The surface to be bound here mixes acidic and basic side chains with exposed backbone and a few nonpolar and aromatic groups. A binder has to fit that shape while replacing the hydrogen bonds to water that it displaces. The target is a GreA/GreB C-terminal domain-containing transcription elongation factor from an unclassified Asticcacaulis, and the binder is an antibody Fv. Every structure and every gain, loss or tie below is computed, not measured.

Target sequence: MHTPAPLLLTPRDHHALEHLVRTGADQDDALARALARKLSQVRIVSPDTMPADIVTLDTRLAFEIDGLHVHERTLVLPQDYVPDGRCISVAALRGLALLGLKAGQSAAVSHGGRIERLRLMDVLYQPEAERHIPQPACGRAANDG

Starting design: VH: EVQLQQSGAELVKAGASVKLSCPASGLTSTYFSMHWVKQRPEQGLEWIGRINSRSGSAKFDPKFQGKATITADTSSNTAYLQLSSLTSEDTAVYYCARRDVTDKIYWGQGTTLTVSS VL: DIQMTQSSSSFSVSLGDRVTITCKATEDIEKNVAWYQQKPGSAPRLLISGASNLETGVPSRFSGSGSGKDYTLSITSLQTEDVATYYCQQDYIVTRTFGGGTKLEIK

Co-folded model of the target and the binder:
């Protein structure tokens, strides 16, 4: 008998997901159910003890969809999302499915009316594994550049 | 501010190998993903590959499999492109480019490689 | 892998012209297209990301559009500094590919 592994989150990332639940009165049922499921599995760990190969918020990651091409995205909060091809929102089903995965793990997600299998290939940048230097949000253009 | 200062021009004989460097400065992060791009005289841009400095994992366009090797040294924030068995087709300008996890891409100034017979 | 085709290799243009450059992908790339400008002797400069997102410092006369496999870059009032070669690039997958380039030349 296998017990499901807990979802490891930092206090910041746990708070961010709870905020999405509280402010998501207008969210579709699929996202709301996925959020509730993720939160039911959480174990909170400090940023200093977070394993370096786990997807956290602001992580740059590489993943496959259905064993095909490898995609590379930064996982961000919805308020930091810009449709510039470089990020994926944690409030999208694909983004939420990737949160908390370890390299080599997979998750199933509904997208475009079909079930996709996402496989995490690599964690390219994790804020917790860096010297905890803040990173700018994905994609927001500055006026003076 | 991030800057990529590529190594200087190279003149190398056909059949030899060469290793081009792309040291980065002004970084706000200790790891990087570095891309290499080739441009032959009067020709278009060709993506060669990229490396993740943390894992050492490199990915290449199939045309450059066996021709190019990309490595990184995280202690010096430098990526390298090695080209083997040089021919006249390898005469080109080689650019390195870093896309930060932010919204900016940074390009090196290019290194001119000339392959002589 | 995914190939990008720019149908025109060059355009003869006049100052003030509206110029449209097209790019076609072999697969749906979900708007994961970048547009680069390159002048002789210089590194490429990113103009557009995500098909339509103008990069910081790029003049508003540049714009991008498209979806699926078909994408365009437009310049609405050509200036002398816009004389350059323009490349599309898909960044949908890790193995990026560039289009063949479109060179603008003044008549």
């Amino acid at each position: 008998m296998h017990t499901p592994a807990p979802l490891l989150l930092t206090p910041r990332d746990h708070h961010a997901l709870e905020h999405l639940v509280r402010t998501g009165a207008d969210q579709d049922d699929a996202l709301a159910r996925a959020l509730a499921r993720k939160l039911s599995q959480v174990r909170i760990v400090s940023p200093d003890t977070m394993p370096a190969d786990i997807v956290t918020l602001d992580t740059r990651l590489a993943f496959e969809i259905d064993g095909l091409h490898v995609h590379e995205r930064t996982l961000v909060l919805p308020q930091d999302y810009v449709p510039d091809g470089r990020c994926i929102s944690v409030a999208a089903l694909r983004g939420l499915a990737l949160l908390g995965l370890k390299a080599g793990q997979s998750a199933a997600v509904s997208h475009g009316g079909r079930i996709e299998r996402l496989r995490l290939m690599d964690v390219l940048y994790q804020p917790e594994a860096e010297r905890h230097i803040p990173q700018p949000a994905c994609g927001r253009a500055a006026n003076d550049g | 501010e991030v800057q990529l200062q590529q190594s200087g021009a190279e003149l190398v004989k056909a059949g030899a190998s060469v290793k081009l460097s792309c040291p980065a400065s002004g970084l706000t992060s200790t790891y990087f993903s570095m891309h290499w791009v080739k441009q032959r005289p009067e020709q278009g841009l060709e993506w060669i590959g990229r490396i993740n400095s943390r894992s050492g994992s490199a990915k290449f366009d199939p045309k450059f499999q066996g021709k190019a090797t990309i490595t990184a040294d995280t202690s010096s924030n430098t990526a390298y492109l090695q080209l083997s068995s040089l021919t006249s087709e390898d005469t080109a300008v080689y650019y390195c480019a870093r896309r930060d996890v932010t919204d900016k891409i940074y390009w090196g100034q290019g290194t001119t490689l000339t392959v002589s017979s | 892998d995914i190939q990008m085709t720019q149908s025109s290799s060059s355009f003869s243009v006049s100052l003030g012209d509206r110029v449209t450059i097209t790019c076609k992908a072999t697969e749906d790339i979900e708007k994961n297209v970048a547009w680069y400008q390159q002048k002789p002797g210089s590194a490429p400069r990113l103009l557009i990301s995500g098909a339509s997102n103008l990069e910081t410092g790029v003049p508003s006369r540049f714009s991008g559009s498209g979806s699926g496999k078909d994408y365009t870059l437009s310049i609405t009032s050509l200036q002398t500094e816009d004389v350059a070669t323009y490349y599309c690039q898909q960044d949908y997958i890790v193995t990026r590919t560039f289009g063949g380039g479109t060179k603008l030349e003044i008549k």

Numbering is sequential along each chain. Binder residues are marked VH or VL; unmarked residues belong to the target.

## Variant 1

VH Asp103 packs against Arg86, VL Ser49 grazes Asp84, and VL Ile93 rests on His69. What follows from VH Asp103→Asn, VL Ser49→Asn and VL Ile93→Gln?

Result: Predicted affinity decreases sharply, and no reliable pose emerges. Removing an acid beside Arg86 may hurt, but the three effects cannot be separated.

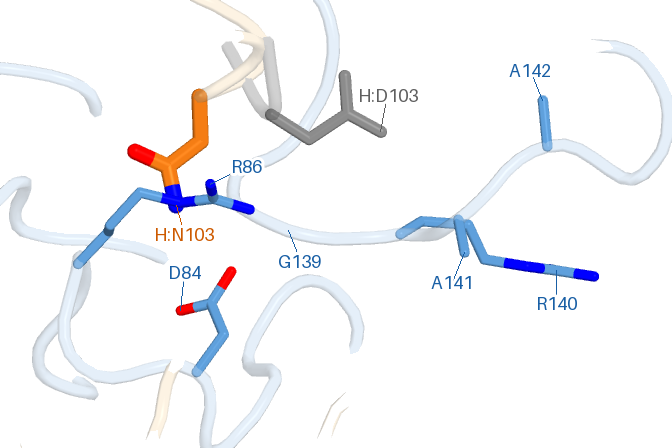
VH Asp103→Asn on the earlier pose near Asp84 and Arg86, with the old side chain gray, the new orange and target residues blue. In every panel, a dashed line is a polar contact in that particular model; the discussion ignores those that don't recur across predictions.

## Variant 2

VL Glu30 forms a salt bridge with Arg94, VL Asn53 hydrogen-bonds to the Pro83 backbone, and VL Leu54 has no steady contact. How do VL Glu30→Lys, Asn53→Leu and Leu54→Val fare?

Result: The variant scores far below the start, with an uncertain pose. Plausibly, lysine repels Arg94, while leucine's side chain cannot hydrogen-bond.

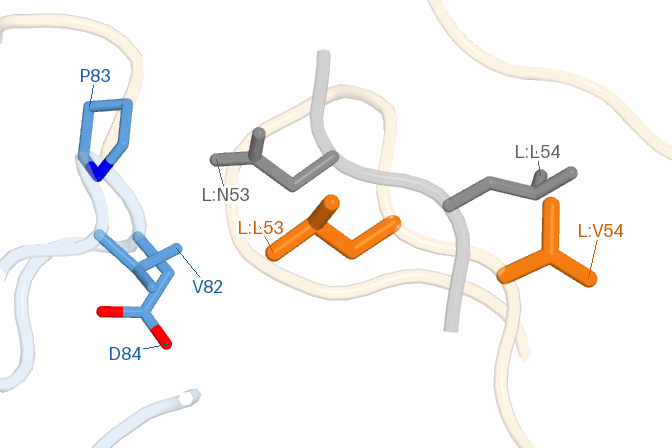
VL Asn53→Leu and Leu54→Val near Val82, Pro83 and Asp84.

## Variant 3

What does VL Glu30→Phe alone do to the residue paired with Arg94?

Result: Predicted affinity again decreases greatly, leaving no dependable pose. Both replacements remove the carboxylate, suggesting that the starting pose relies on it.

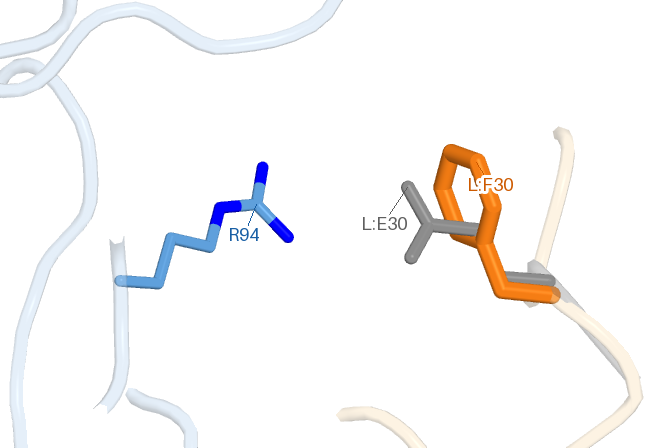
VL Glu30→Phe on the earlier pose, beside Arg94.

## Variant 4

VH Asn52 lies against Leu124. What is the effect of VH Asn52→Leu?

Result: It is inferior by the score, and its placement is uncertain. The contacts offer no explanation, but a nonpolar neighbor evidently does not guarantee that leucine suits.

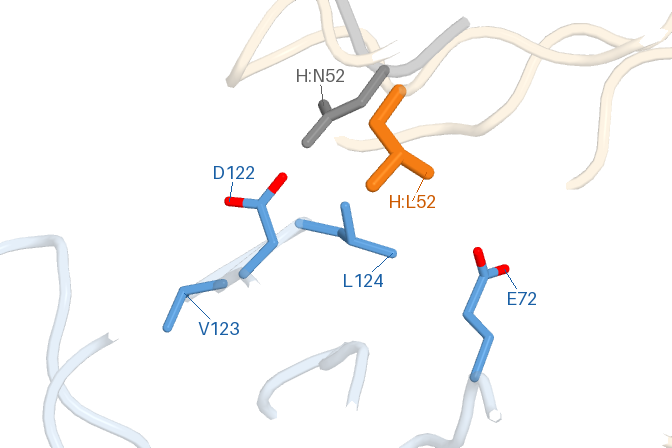
VH Asn52→Leu on the earlier pose, near Asp122, Val123 and Leu124.

## Variant 5

In CDR-H1, VH Tyr31 packs on Tyr125 and VH Phe32 has no steady partner. What happens with VH Tyr31→Gln and Phe32→Tyr?

Result: Predicted affinity increases greatly, making this the best design so far. In a shifted pose, VH Gln31 still meets Tyr125 and hydrogen-bonds to Glu130 and the Gln126 backbone, while VH Tyr32 brushes Leu124. VH Asn52 gains a bond to the Val123 backbone, and VL Arg96 pairs with Glu72, though VH Arg54 loses Glu130. The new polar network probably helps, but neither substitution is isolated.

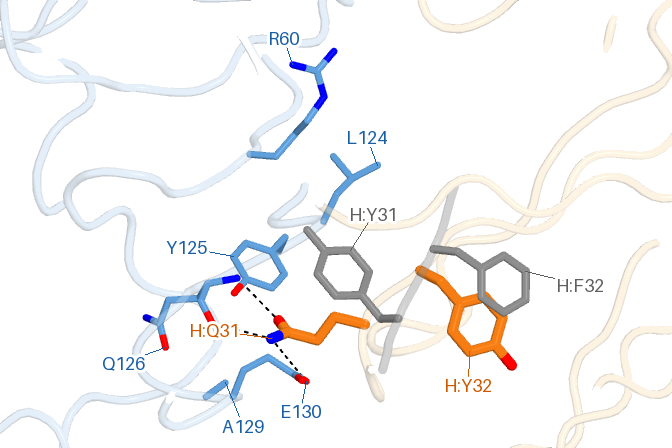
VH Tyr31→Gln and Phe32→Tyr near Leu124, Tyr125, Gln126 and Glu130.

## Variant 6

VH Lys104 only grazes Asp144. Does VH Lys104→Arg matter?

Result: The score is essentially unchanged, so variant 5 stays. The arginine finds no steady partner, suggesting a peripheral position.

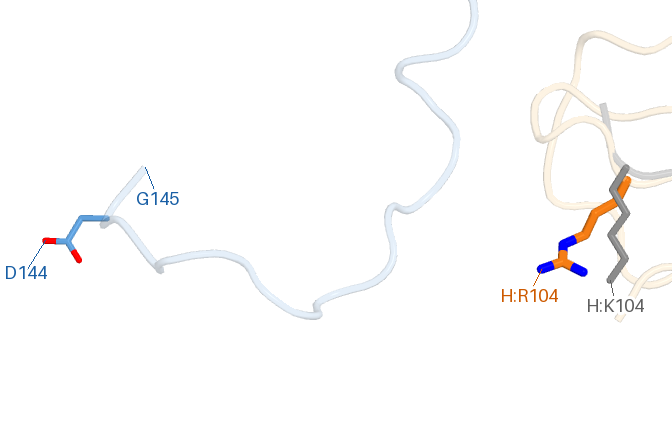
VH Lys104→Arg near Asp144 and Gly145.

## Variant 7

VH Asn52 now hydrogen-bonds to Asp122 and the Val123 backbone. VH Thr28 skims Glu130, and VL Gly50 skims Asp84. How do VH Thr28→Phe, VH Asn52→Asp and VL Gly50→Pro compare?

Result: They score far below the best design so far. VH Phe28 has no stable contact, and VL Pro50 meets Arg86. VH Asp52 loses both hydrogen bonds and sits near Asp122, so repulsion is a likely contributor.

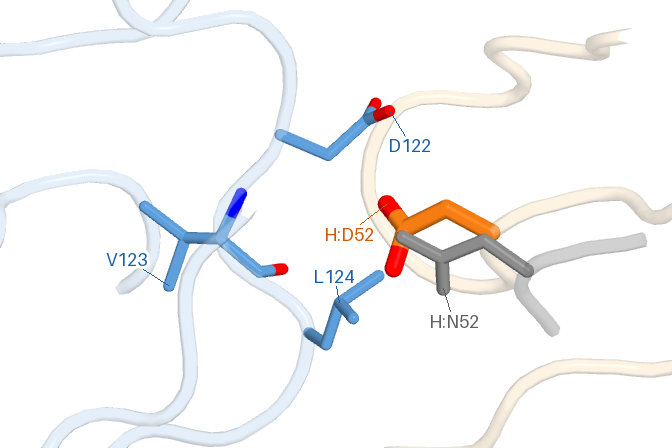
VH Asn52→Asp near Asp122, Val123 and Leu124.

## Variant 8

VH Thr30 bonds to Glu130 through side chain and backbone. VL Tyr92 packs on His71 and bonds to it through its backbone. What do VH Thr30→Val and VL Tyr92→Pro bring?

Result: Predicted affinity decreases steeply, and the pose cannot be trusted. Valine lacks the hydroxyl, and proline lacks both the aromatic ring and the backbone NH; either substitution could be responsible.

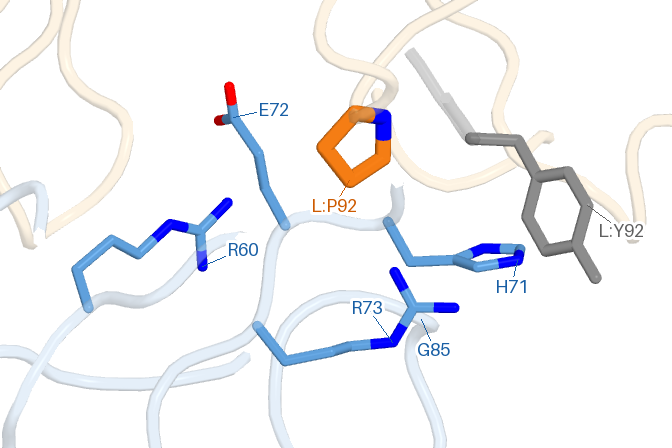
VL Tyr92→Pro near His71, Glu72 and Arg73.

## Variant 9

VH Thr30 holds Glu130, and VH Asn52 holds Asp122 and Val123. Where do VH Thr30→Tyr and Asn52→His lead?

Result: They roughly tie with variant 5, which is kept. The pose shifts, with VH Tyr30 on Ile133 and VH His52 on Leu124. Hydrogen bonds from both loops disappear, perhaps offset by salt bridges from VH Arg54 to Glu130 and VL Glu30 to Arg94.

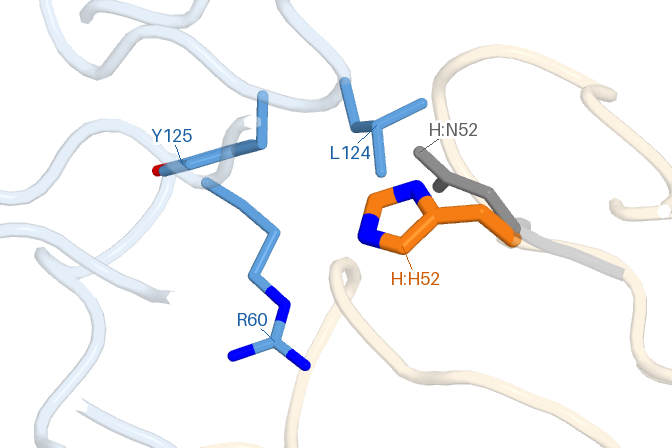
VH Asn52→His near Arg60, Leu124 and Tyr125, with the earlier binder laid onto the new pose.

## Variant 10

VL Ile93 rests on His69. What comes of VL Ile93→Phe?

Result: The variant is inferior by the score. The ring reaches both His69 and His71, but VL Glu27 loses His69 and VL Tyr92 loses its backbone bond to His71. The added bulk seems to displace its neighbors.

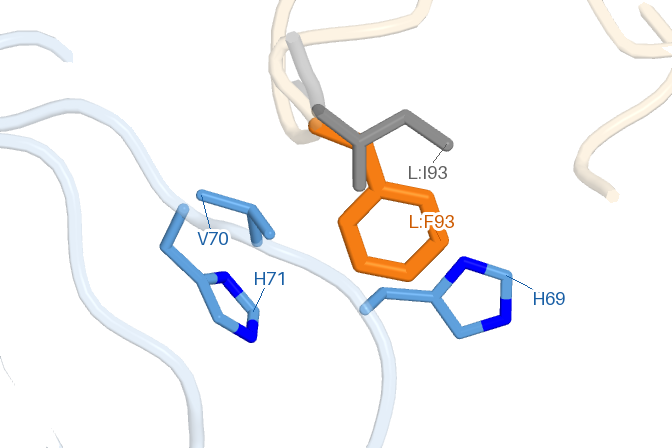
VL Ile93→Phe near His69, Val70 and His71.

## Variant 11

VH Gln31 touches Tyr125 and hydrogen-bonds to Gln126 and Glu130. How does VH Gln31→Trp perform?

Result: Predicted affinity decreases. Tryptophan makes no lasting contact, and VH Ser29 loses its bond to Glu130. Together with the original tyrosine, this suggests that a slim amide fits better here than a large ring.

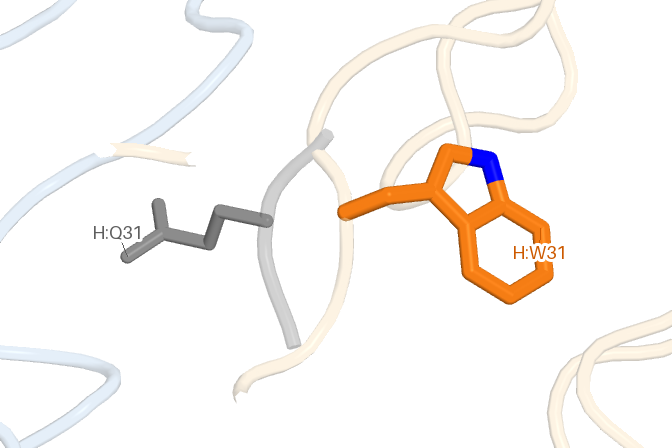
VH Gln31→Trp, with the earlier binder laid onto the new pose.

## Variant 12

VH Tyr32 brushes Leu124, VH Arg54 brushes Ala52 and Ala129, and VH Arg99 lies near the like-charged Arg86. What changes with VH Tyr32→Leu, Arg54→Asn and Arg99→Lys?

Result: The score stays about level, and variant 5 remains. VH Leu32 has no steady contact, VH Asn54 grazes Leu124, and VH Lys99 keeps the like-charge pairing. Apparently little is lost or repaired.

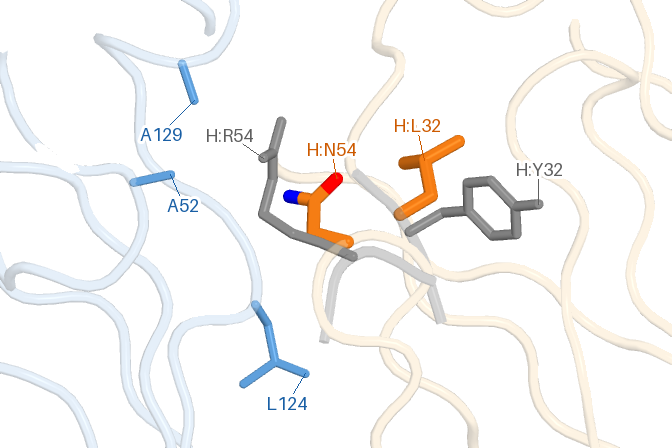
VH Arg54→Asn and Tyr32→Leu near Ala52, Leu124 and Ala129.

## Variant 13

VH Arg50 pairs with Glu72, and VH Ser55 hydrogen-bonds to Asp122. What is the outcome of VH Arg50→Lys and Ser55→Tyr?

Result: The pair is far inferior by the score. VH Lys50 keeps the salt bridge, while VH Tyr55 trades Asp122 for Val123 and Leu124. The pose shifts and CDR-H1 loses bonds to Glu130 and Gln126, possibly to accommodate the larger ring.

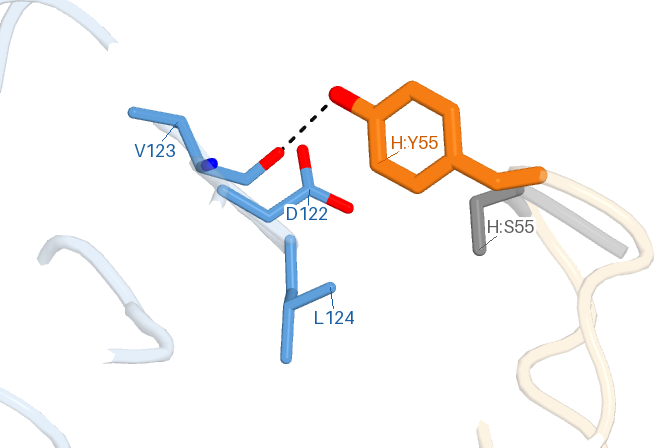
VH Ser55→Tyr near Asp122, Val123 and Leu124, with the earlier binder laid onto the new pose.

## Variant 14

VH Val101 contacts Tyr125, VL Asn32 bonds to the Gly85 backbone, and VL Ile93 contacts His69. How do VH Val101→Phe, VL Asn32→Gln and VL Ile93→Glu score?

Result: They come out about even and are not carried forward. All three keep their partners, but VL Gln32 loses its hydrogen bond while VL Glu93 gains one to His69. Gains and losses may cancel.

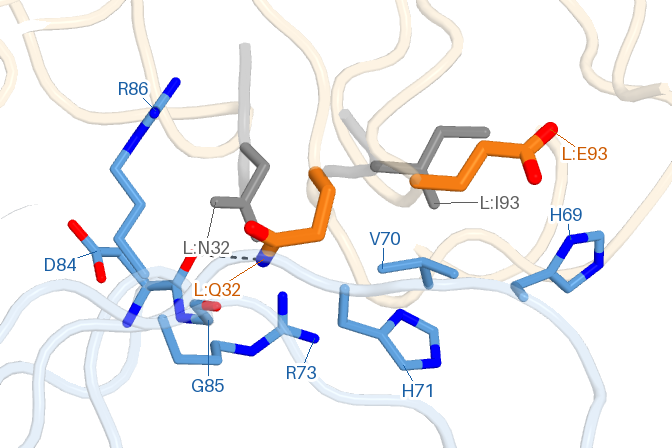
VL Asn32→Gln and Ile93→Glu near His69, His71 and Gly85.

## Variant 15

VH Val101 packs against Tyr125. What does VH Val101→His do by itself?

Result: Predicted affinity increases, and this becomes the best design so far. Histidine packs on the same tyrosine. A polar ring may suit that spot, though the unchanged contacts do not explain the gain.

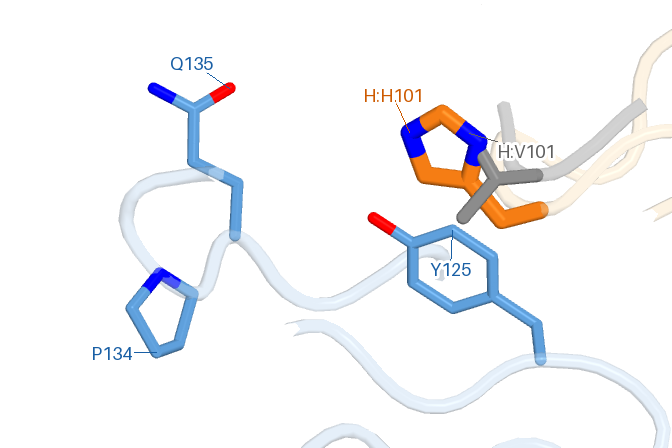
VH Val101→His near Tyr125, Pro134 and Gln135.

## Variant 16

VH Tyr32 grazes Leu124, VH Asn52 bonds to Asp122 and Val123, and VL Arg96 pairs with Glu72 while close to Arg60. What results from VH Tyr32→Ile, VH Asn52→Trp and VL Arg96→Phe?

Result: The variant scores below variant 15. In a shifted pose, VH Ile32 and Trp52 pack widely, and the tryptophan bonds to Glu72. VL Phe96 has no steady partner, however, and CDR-H1 loses hydrogen bonds to Glu130. The extra packing apparently fails to repay the lost polar contacts.

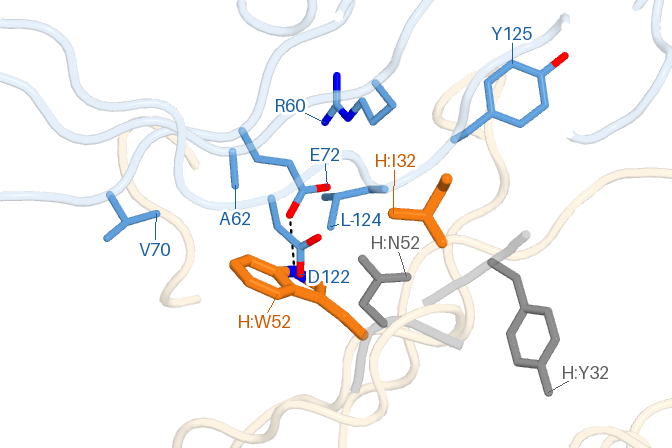
VH Asn52→Trp and Tyr32→Ile near Arg60, Glu72, Asp122 and Leu124.

## Variant 17

VL Lys31 has no steady contact, VL Asn32 packs on Gly85, and VL Asn53 skims Asp84. What follows from VL Lys31→Asn, Asn32→Gly and Asn53→Pro?

Result: The variant is superior by the score and is carried forward. VL Asn31 bonds to the Pro83 backbone and packs on Asp84, and VL Glu30 gains a backbone bond with Gly85. VL Gly32 touches lightly, and VL Pro53 has no steady contact. Glycine may let the loops approach, but the substitutions share the credit.

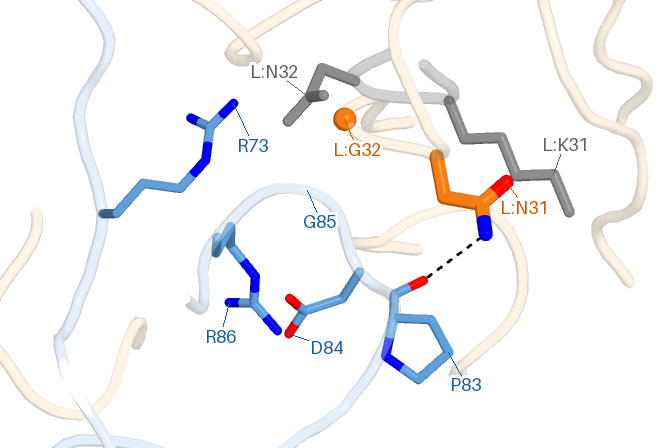
VL Asn32→Gly and Lys31→Asn near Pro83, Asp84 and Gly85.

## What the predictions favor

The best design overall combines variants 5, 15 and 17 and scores far above the start, with a confidently predicted interface.

Final design: VH: EVQLQQSGAELVKAGASVKLSCPASGLTSTQYSMHWVKQRPEQGLEWIGRINSRSGSAKFDPKFQGKATITADTSSNTAYLQLSSLTSEDTAVYYCARRDHTDKIYWGQGTTLTVSS VL: DIQMTQSSSSFSVSLGDRVTITCKATEDIENGVAWYQQKPGSAPRLLISGASPLETGVPSRFSGSGSGKDYTLSITSLQTEDVATYYCQQDYIVTRTFGGGTKLEIK

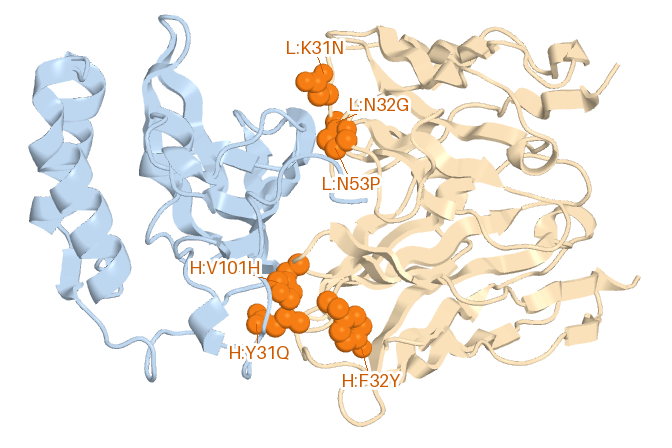
The final complex, with the target pale blue, the binder pale orange and side chains that differ from the start as orange spheres.

On VH, the predictions favor compact hydrogen-bonding side chains: VH Ser29, Thr30 and Gln31 around Glu130, and VH Asn52 and Ser55 at Asp122. Tyr125 is met by VH Gln31 and His101. Opposite charges pair VH Arg54 with Asp122, VH Asp103 with Arg86, and VL Arg96 with Glu72.

On VL, they favor backbone recognition. VL Glu30 and Asn31, next to the small VL Gly32, bond to the Pro83–Gly85 loop, while VL Tyr92, Ile93 and Val94 line the His69–Arg73 strand.

Avoid large rings at VH 31 and VL 93, leucine at VH 52, and loss of the acid at VL 30, at least in the starting pose. Evidence from combined substitutions also argues against an acid facing Asp122, bulk at VH 55 and proline at VL 92. In these models, added packing tends not to pay when it displaces established hydrogen bonds.